Researcher: The target is bacterial dihydropteroate synthase, an enzyme of folate synthesis, and the binder is a nanobody.

Target sequence: MDSGAEIINDISGLRFDPELASVAAKTHTPIILMHIRGTPETMQRDVHYDSLFSEIIAYLKESIRRAESAGVDPEQIVVDPGIGFGKTLEDNLNIIKHLPEFRILGKPILLGTSRKTFIGKILDAGPDQRLEGTISSIAIGVLNGAHIIRSHDVLQAKRAIAVADAIRMAEG

Starting nanobody: DVQLQASGGGSVQAGGSLRLSCVASQNIDSFWAMGWYRQVPGSQRERVALIHLGRIRYAGSVEGRFTISRDNAKNSIYLQMNNLKPEDSAVYYCRALRLGSYWGQGTQVTVSS

Co-folded model of the target and the binder:
Amino acid sequence: MDSGAEIINDISGLRFDPELASVAAKTHTPIILMHIRGTPETMQRDVHYDSLFSEIIAYLKESIRRAESAGVDPEQIVVDPGIGFGKTLEDNLNIIKHLPEFRILGKPILLGTSRKTFIGKILDAGPDQRLEGTISSIAIGVLNGAHIIRSHDVLQAKRAIAVADAIRMAEG
Amino acid sequence: DVQLQASGGGSVQAGGSLRLSCVASQNIDSFWAMGWYRQVPGSQRERVALIHLGRIRYAGSVEGRFTISRDNAKNSIYLQMNNLKPEDSAVYYCRALRLGSYWGQGTQVTVSS
């Protein structure tokens, strides 16, 4: 088991607490920069994007710029498009389907879909009944280039990742 | 859990060549960055060459002289060092990155004038 090394997870992409970048730089701590529309309190009010991917990419590019300007090692920056953070059902589906669009950011991509509302809407299921949807979305995300998976169901996610990686790496 | 074994160091005259190898205990496709760093006594480790998400970058001081490569079948990366200079003398370390960072044991390179 990893020793639980410090990782800074910033859901605001360095907008709520800009000092986190300086802390990460000084401590050589990996940082995850997430896209959110608005704040956690406002993010699902009047959700609208003129161009979903362009807006997320621009947001994350600025977050990356802030981190690197503060001295964060560029190789220790991870980006997260923020499934369920100010997105419609269709937005979340398109993010997963077109995950490779975020490769232009030049950073490892984190995908966190576990038990989220979009799965529940598709399956008409509560959080405890979303396992199959969760592992399906994980497998698709890994095939589409996710480097890190965040999941509640650790064993099931690890097994889904292992199979998805084998498929992704198949030679043919 | 991840083990990296660096080898191929040695002594060489200026202008000579060496090839460093780093073998990983796991499939190297699982890392989003792998590379070579070097350190002289009393200094911080400096990045020499890096493969990051499929893109290769070199320190300015070695560009044109050093070449990093990978062989997925052998779970290995290499550093071909040509036209070596006394300033290249250092302990060379390989590194692999996922969320965590993994370092190999160093291999000494000594370039005599």
């Amino acid at each position: 088991m990893d020793s639980g090394a410090e990782i800074i997870n910033d859901i605001s992409g360095l907008r709520f607490d800009p000092e986190l970048a300086s802390v990460a730089a000084k401590t050589h701590t990996p940082i995850i920069l997430m896209h959110i529309r608005g704040t956690p309190e406002t993010m699902q009010r009047d959700v609208h994007y003129d161009s979903l991917f362009s807006e997320i990419i621009a947001y994350l590019k600025e977050s990356i710029r802030r981190a690197e300007s503060a001295g964060v090692d560029p190789e220790q920056i991870v980006v997260d498009p923020g499934i369920g953070f100010g997105k419609t059902l269709e937005d979340n589906l398109n993010i997963i389907k077109h995950l490779p669009e975020f490769r232009i950011l030049g950073k490892p991509i984190l995908l966190g879909t576990s038990r989220k509302t979009f799965i529940g809407k598709i399956l008409d299921a509560g959080p405890d009944q979303r396992l199959e949807g969760t592992i399906s979305s994980i497998a698709i995300g890994v095939l589409n280039g996710a480097h890190i998976i965040r999941s509640h169901d650790v064993l099931q996610a690890k097994r889904a990742i292992a199979v998805a990686d084998a498929i992704r790496m198949a030679e043919g | 859990d991840v083990q990296l074994q660096a080898s191929g160091g040695g002594s060489v005259q200026a202008g000579g060549s060496l090839r460093l190898s780093c073998v990983a205990s796991q499939n190297i496709d699982s890392f989003w960055a792998m590379g070579w760093y070097r350190q002289v006594p009393g200094s911080q480790r400096e990045r020499v060459a890096l493969i990051h998400l499929g893109r290769i970058r070199y320190a300015g001081s070695v560009e044109g002289r050093f070449t990093i490569s990978r062989d997925n079948a052998k779970n290995s990366i290499y550093l071909q060092m040509n036209n070596l200079k006394p300033e290249d003398s250092a302990v060379y370390y390989c590194r692999a990155l996922r969320l965590g960072s993994y370092w190999g044991q160093g291999t000494q390179v000594t370039v005599s004038s």

Where is the site?

Modeller: It spans a helical stretch of the target around residues 74 to 76, with neighboring loops and strands. Numbering runs sequentially along each chain, without an antibody scheme. Every structure and outcome here is computed, so treat each as a plausible estimate that no measurement backs. The starting nanobody, our first baseline, has no reliably predicted pose.

Researcher: What does Leu53Gly do in the nanobody's CDR2?

Modeller: It scores below the baseline. Glycine removes a hydrophobic side chain and loosens the backbone, but neither version docks convincingly, so I cannot tie the loss to any contact. Leu53 stays.

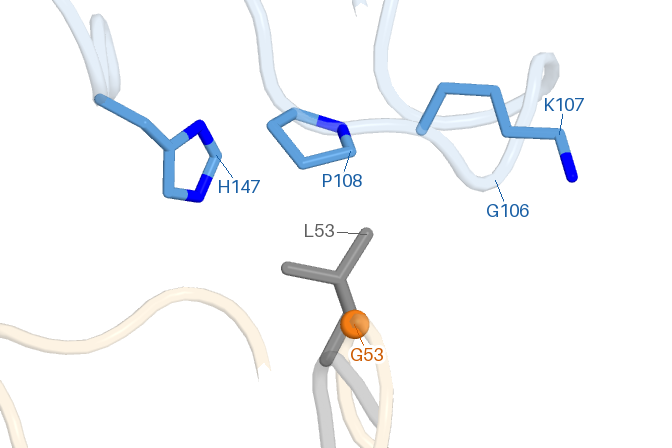
Leu53Gly near target Gly106, Lys107, Pro108 and His147, with the old side chain in gray, the new in orange and target residues in blue. Only one of the repeated predictions is pictured each time, with dashes for its possible hydrogen bonds; the discussion ignores those that don't recur across predictions.

Researcher: And Leu50Tyr, in the same loop?

Modeller: The calculation disfavors it. Tyrosine puts a larger, more rigid side chain in place of leucine. The pose remains uncertain, so contacts offer no explanation, and the baseline is unchanged.

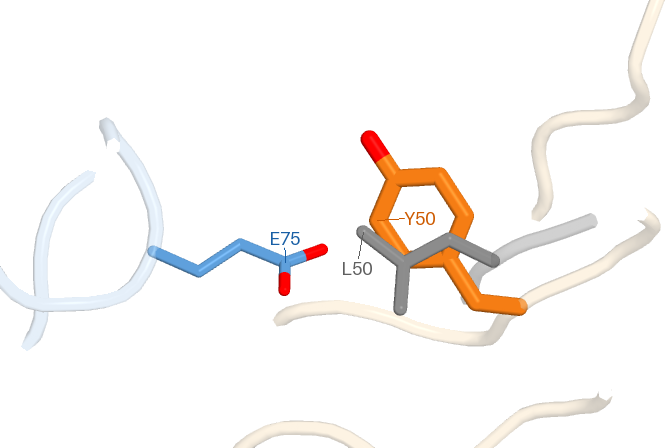
Leu50Tyr beside target Glu75.

Researcher: What about Asn27Val in CDR1?

Modeller: That is predicted to be about neutral. Trading a polar amide for a small branched hydrocarbon leaves the nanobody without a settled pose, and the mutation is not kept.

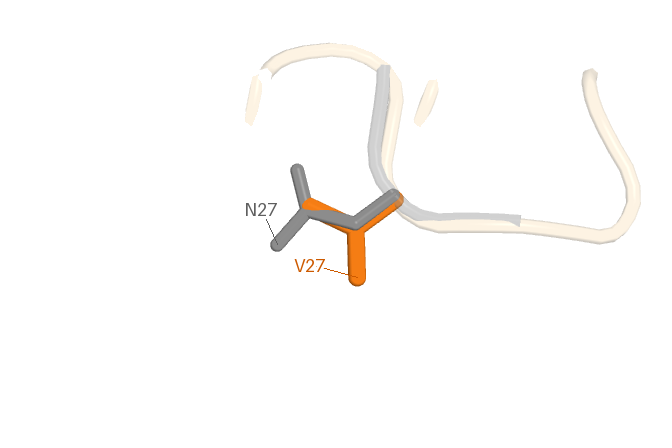
Asn27Val, with the old binder overlaid on the new pose and no target residue near enough to draw.

Researcher: How does Leu97Tyr+Tyr102Phe fare in CDR3?

Modeller: It is predicted to be beneficial and becomes the baseline. A defined pose appears, in which the nanobody's Tyr97 hydrogen-bonds to target Asp73 and rests against Glu75 and Gln76. Tyrosine offers both a broad ring and a hydroxyl, which plausibly suits this polar patch. The nanobody's Phe102 makes no lasting contact with the target, though with both mutations arriving together I cannot divide the credit.

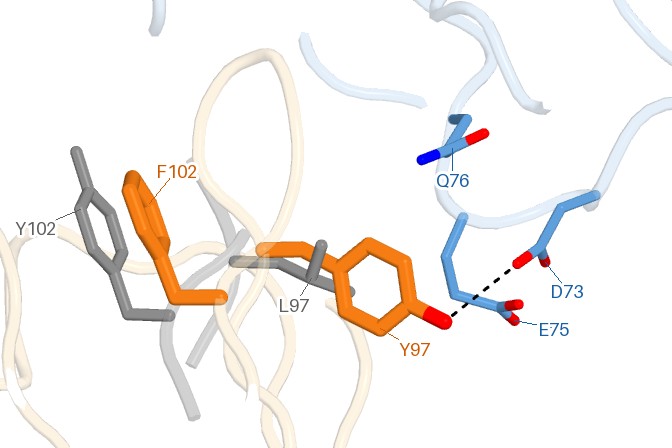
Leu97Tyr+Tyr102Phe with target Asp73, Glu75 and Gln76.

Researcher: What happens with Leu53Tyr+Gly100Ser, in CDR2 and CDR3?

Modeller: The mutant scores far below the baseline and is dropped. Before, the nanobody's Leu53 lies against target Gly106, Lys107 and His147, while its Gly100 grazes target Pro30 and Gln76. Afterward there is no dependable pose. Tyrosine may be too bulky for the leucine's place, or serine may disturb the CDR3 turn; this pair cannot distinguish the two.

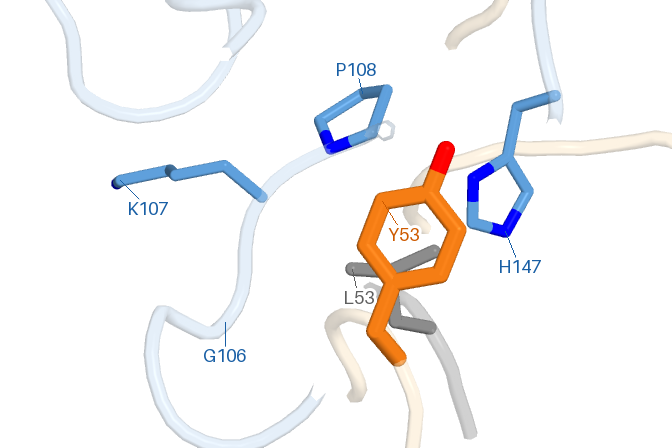
Leu53Tyr with target Gly106, Lys107, Pro108 and His147.

Researcher: And Gly100Pro alone?

Modeller: It is favored by the calculation and carried forward. Where glycine only brushes the surface, proline sits against target Glu6 and Ile7. The nanobody also gains packing of Trp32 on target Pro30 and of Leu53 on target Pro108, plus a hydrogen bond from Tyr37 to target Glu75. Its Leu53 leaves target Gly106, and its Arg95 loses a salt bridge with target Asp73. Proline restricts the backbone, so I infer that a stiffer CDR3 helps reseat the interface.

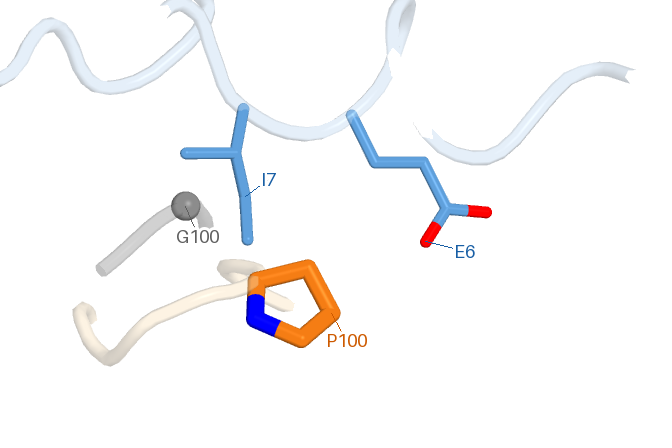
Gly100Pro with target Glu6 and Ile7, the old binder overlaid on the new pose.

Researcher: What comes of Leu50Gly+Arg98Gly, in CDR2 and CDR3?

Modeller: This pair scores above the baseline and replaces it. The nanobody's Leu50 packs against target Glu75, whereas Gly50 hardly reaches it, and position 98 only skims target Pro30 with either residue. The nanobody's Ala33 now meets Glu75, and its Tyr37 moves its hydrogen bond from Glu75 to target Asp73 while settling against target His28. Its Leu99 loses contact with target Pro30 and Ile32. Removing the leucine may make room around Glu75, but neither mutation is isolated.

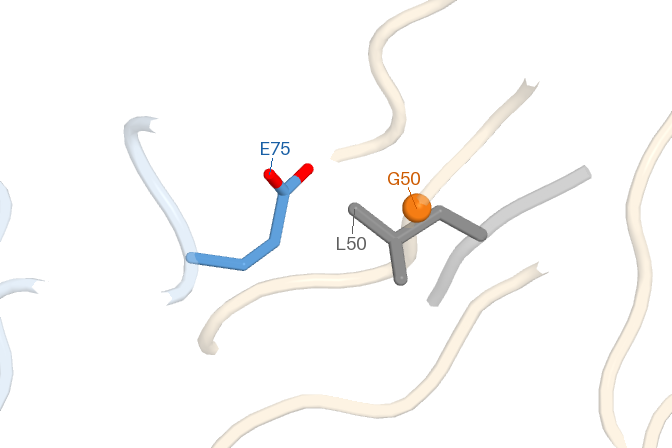
Leu50Gly beside target Glu75.

Researcher: How about His52Phe+Pro100Gly, in the same two loops?

Modeller: The calculation strongly disfavors it, so the baseline stands. The nanobody's His52 touches target Glu75, Lys107 and Pro108, and phenylalanine keeps only Glu75 and Pro108. Its Tyr37 also loses its hold on target His28 and Asp73. Pro100 has no steady target contact in this baseline, and Gly100 merely grazes target Glu6, Ile7 and Pro30. Any cost of removing proline would therefore probably come through loop shape, but the phenylalanine could be responsible too.

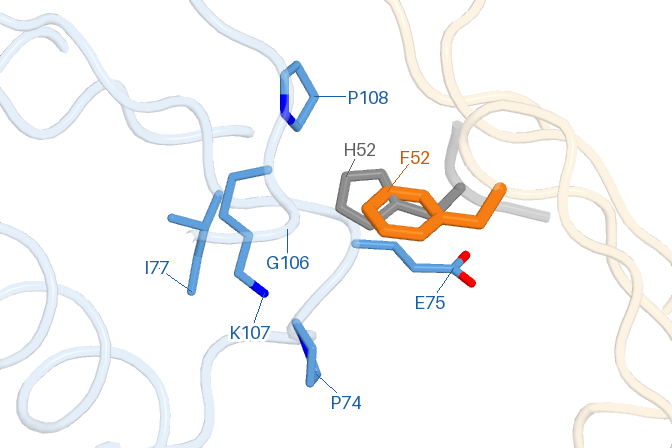
His52Phe with target Pro74, Glu75, Ile77, Gly106, Lys107 and Pro108.

Researcher: What does Ala33Pro do in CDR1?

Modeller: It is predicted to be strongly deleterious and is not kept. The nanobody's Ala33 fits against target Glu75, and with proline the model no longer places the binder reliably. Proline removes a backbone NH and constrains the chain, which may distort this segment and the neighboring Trp32.

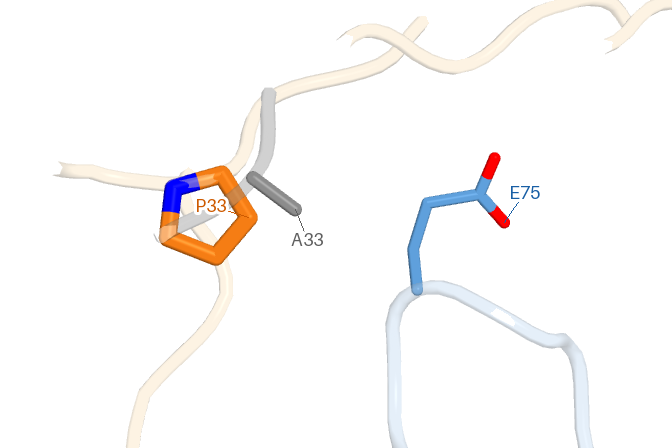
Ala33Pro beside target Glu75, with the mutant overlaid on the earlier pose.

Researcher: And Gly50Asp in CDR2?

Modeller: It scores far below the baseline, so glycine stays. Aspartate brings a negative charge close to target Glu75, and repulsion is a likely cause. The nanobody loses its Ala33 contact with Glu75 and its Tyr37 contacts with target His28 and Asp73. It gains a salt bridge from Arg57 to Glu75 and packing of Leu99 on target Ile148, but these evidently do not compensate.

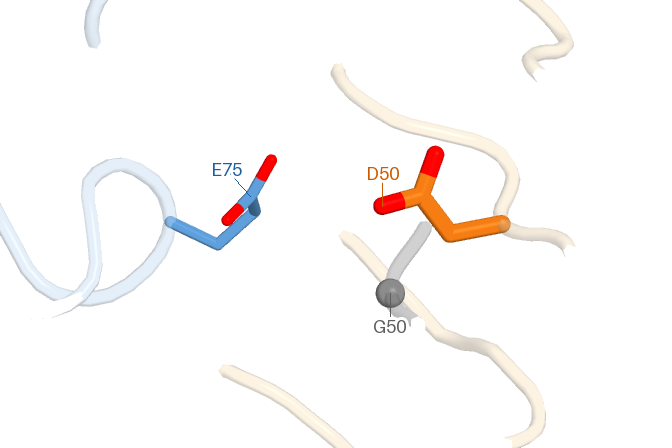
Gly50Asp beside target Glu75.

Researcher: What about His52Leu, also in CDR2?

Modeller: The calculation strongly favors it, and it becomes the baseline. Histidine contacts target Glu75, Lys107 and Pro108, while leucine lies against Pro74 and Glu75. The nanobody's Arg47 now also meets target Pro74, and its Arg55 meets target Gly106. My inference is that a branched aliphatic side chain fits the proline ring and the hydrocarbon part of the glutamate better than a flat ring does. Even a charged target residue offers some nonpolar surface.

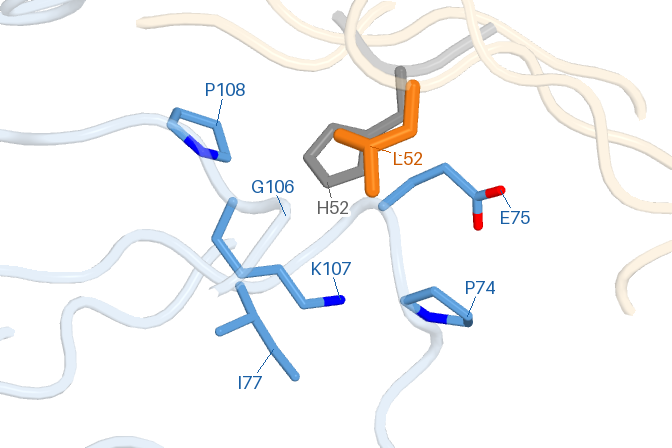
His52Leu with target Pro74, Glu75, Ile77, Gly106, Lys107 and Pro108.

Researcher: How does Ile51Asn+Arg95Tyr fare, in CDR2 and CDR3?

Modeller: It is predicted to be highly deleterious and is discarded. Position 51 scarcely touches target Glu75 either way. The nanobody's Arg95 hydrogen-bonds to the backbone of target His28, whereas Tyr95 only brushes Glu75. The nanobody's Arg45 and Tyr97 pick up contacts with His28, and its Ser101 forms a backbone hydrogen bond with target Ala5. However, its Arg47 and Leu52 leave target Pro74, and its Leu53 leaves target Lys107. Either mutation could cause this shift, since the isoleucine may support CDR2 from within.

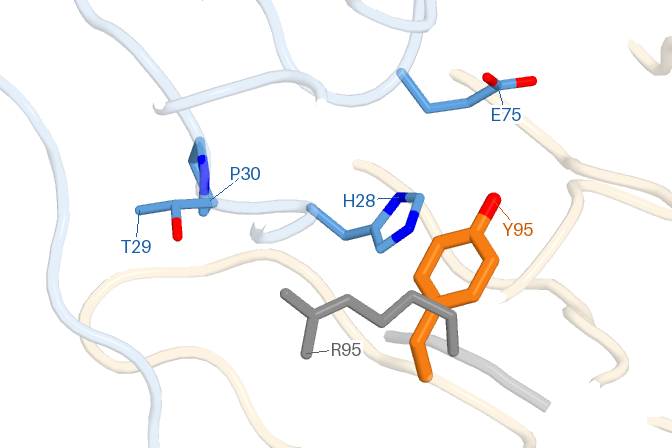
Arg95Tyr with target His28, Thr29, Pro30 and Glu75.

Researcher: What is the effect of Leu53Ser+Arg57Phe in CDR2?

Modeller: The mutant falls far below the baseline, which we retain. The nanobody's Leu53 covers target Lys107, Pro108 and His147, and its Arg57 just reaches target Pro74. With both mutated, the pose becomes uncertain. A small polar serine would plausibly forfeit the leucine's packing, consistent with the earlier glycine result, although the phenylalanine may contribute.

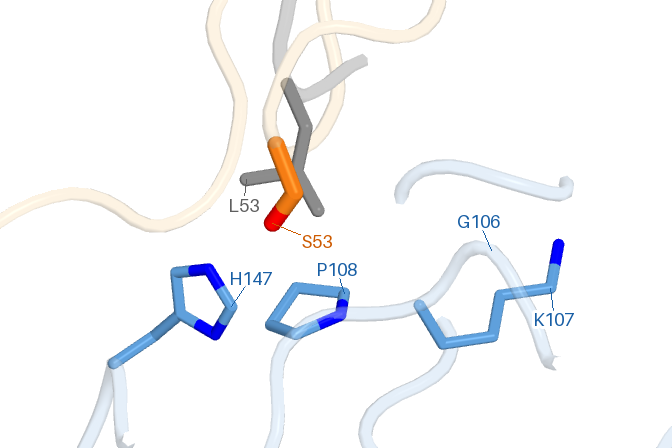
Leu53Ser with target Gly106, Lys107, Pro108 and His147.

Researcher: And Tyr97Ala in CDR3?

Modeller: It is heavily disfavored by the calculation, so tyrosine stays. In this baseline the ring spans target Pro30, Glu75 and Gln76, while alanine makes only glancing contact with Glu75. The nanobody's Leu99 gains packing on target Ile148 without making up the loss. This single mutation shows that the tyrosine side chain matters in the model.

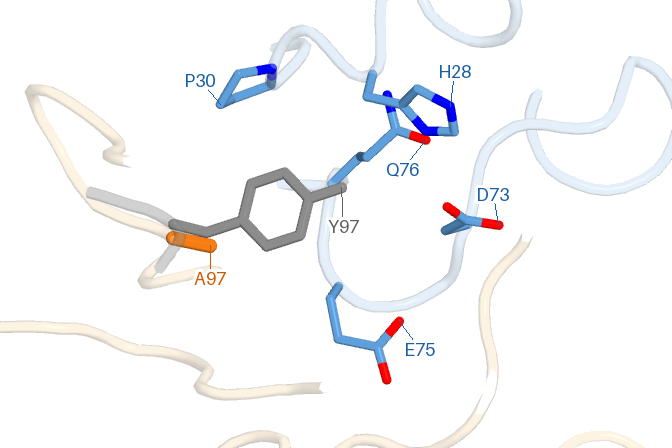
Tyr97Ala with target His28, Pro30, Asp73, Glu75 and Gln76.

Researcher: What about Tyr97Asn at the same position?

Modeller: It scores below the baseline, less severely than alanine, and is not kept. Asparagine only grazes target Pro30 and Glu75, and misses Gln76. Its intermediate size may fill a little of the space, but polarity alone does not seem to replace the ring's breadth.

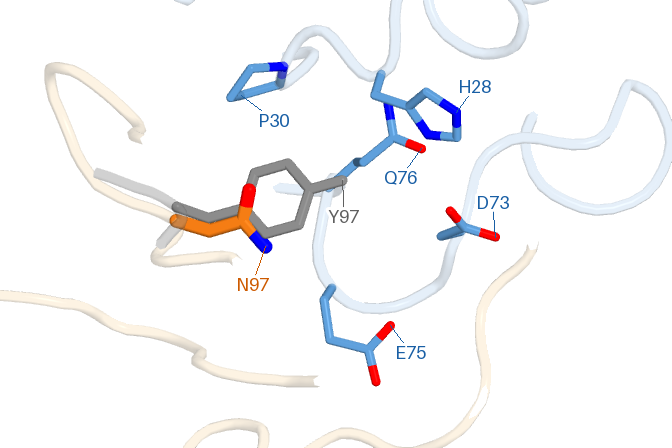
Tyr97Asn with target His28, Pro30, Asp73, Glu75 and Gln76.

Researcher: How does Gly50Leu+Tyr97Ser do?

Modeller: A strongly deleterious effect is predicted, and the baseline holds. Both new side chains lie against target Glu75, but serine lacks tyrosine's contacts with target Pro30 and Gln76. The nanobody's Arg47 and Arg95 gain salt bridges with target Asp73, and its Tyr37 hydrogen-bonds to Glu75. Meanwhile its Trp32 leaves target Pro30, Ala33 leaves Glu75 and Tyr37 leaves target His28. The new polar links apparently cannot offset the lost packing, though I cannot apportion the cost between the mutations.

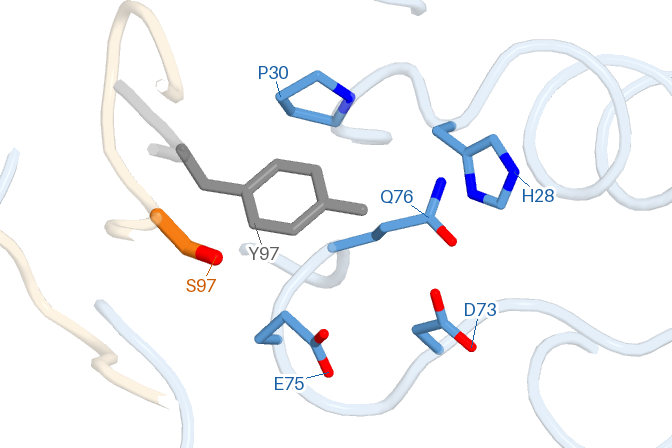
Tyr97Ser with target His28, Pro30, Asp73, Glu75 and Gln76.

Researcher: And Trp32Arg+Tyr97His, in CDR1 and CDR3?

Modeller: That scores far below the baseline and is dropped. The nanobody's Trp32 nestles against target Pro30, Val78, Pro108 and Ile148 and hydrogen-bonds to the backbone of target Glu75. Arginine would bring a charge into this hydrophobic patch, while histidine shrinks the ring at 97. No trustworthy pose remains, and either mutation or both could be the reason.

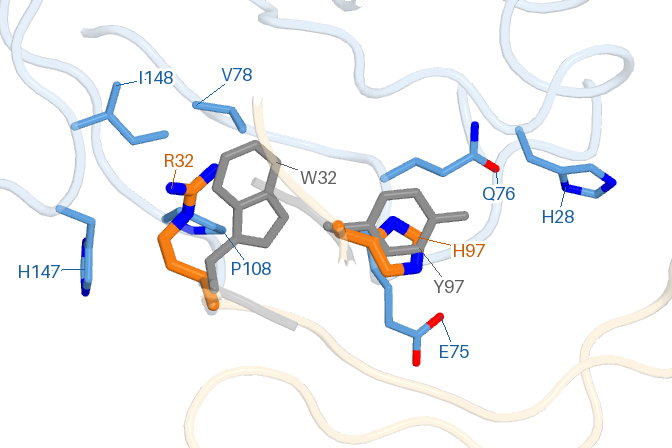
Trp32Arg+Tyr97His with target His28, Glu75, Gln76, Val78, Pro108, His147 and Ile148, the mutant overlaid on the earlier pose.

Researcher: Which design comes out best overall?

Modeller: The one carrying Leu50Gly+His52Leu+Leu97Tyr+Arg98Gly+Gly100Pro+Tyr102Phe. It scores far above the starting nanobody and has a confidently predicted interface, although whether it really binds is unknown.

Final nanobody: DVQLQASGGGSVQAGGSLRLSCVASQNIDSFWAMGWYRQVPGSQRERVAGILLGRIRYAGSVEGRFTISRDNAKNSIYLQMNNLKPEDSAVYYCRAYGLPSFWGQGTQVTVSS

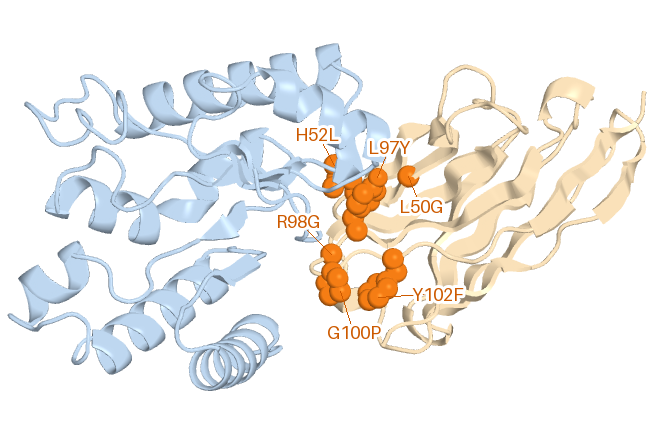
The whole final complex, with the target in pale blue, the binder in pale orange and side chains that differ from the start as orange spheres.

Researcher: So what does this target want from a binder?

Modeller: The predictions favor close packing around target Pro74, Glu75 and Gln76 and on the adjoining hydrophobic patch. On the nanobody, single mutations support a broad tyrosine ring at 97, an aliphatic leucine at 52 and alanine over proline at 33. Leucine is preferred at 53, facing target Lys107, Pro108 and His147. Proline helps at 100, perhaps by shaping CDR3. Trp32 covers the hydrophobic patch and Gly50 leaves room by Glu75, though neither choice is fully isolated.

Polar contacts complete the modelled interface. The nanobody's Tyr37 hydrogen-bonds to target Asp73, its Arg47 forms a salt bridge with Glu75, and its Arg55 and Arg95 bond to the backbones of target Gly106 and His28, respectively. Its Arg45 and Trp103 also engage His28, and its Leu99 rests on target Ile7.

The calculations argue against an acidic or bulky aromatic residue at nanobody position 50, a smaller side chain at 53 or 97, and proline at 33. They also give no support to gaining salt bridges at the expense of the packing around target Pro30 and Glu75.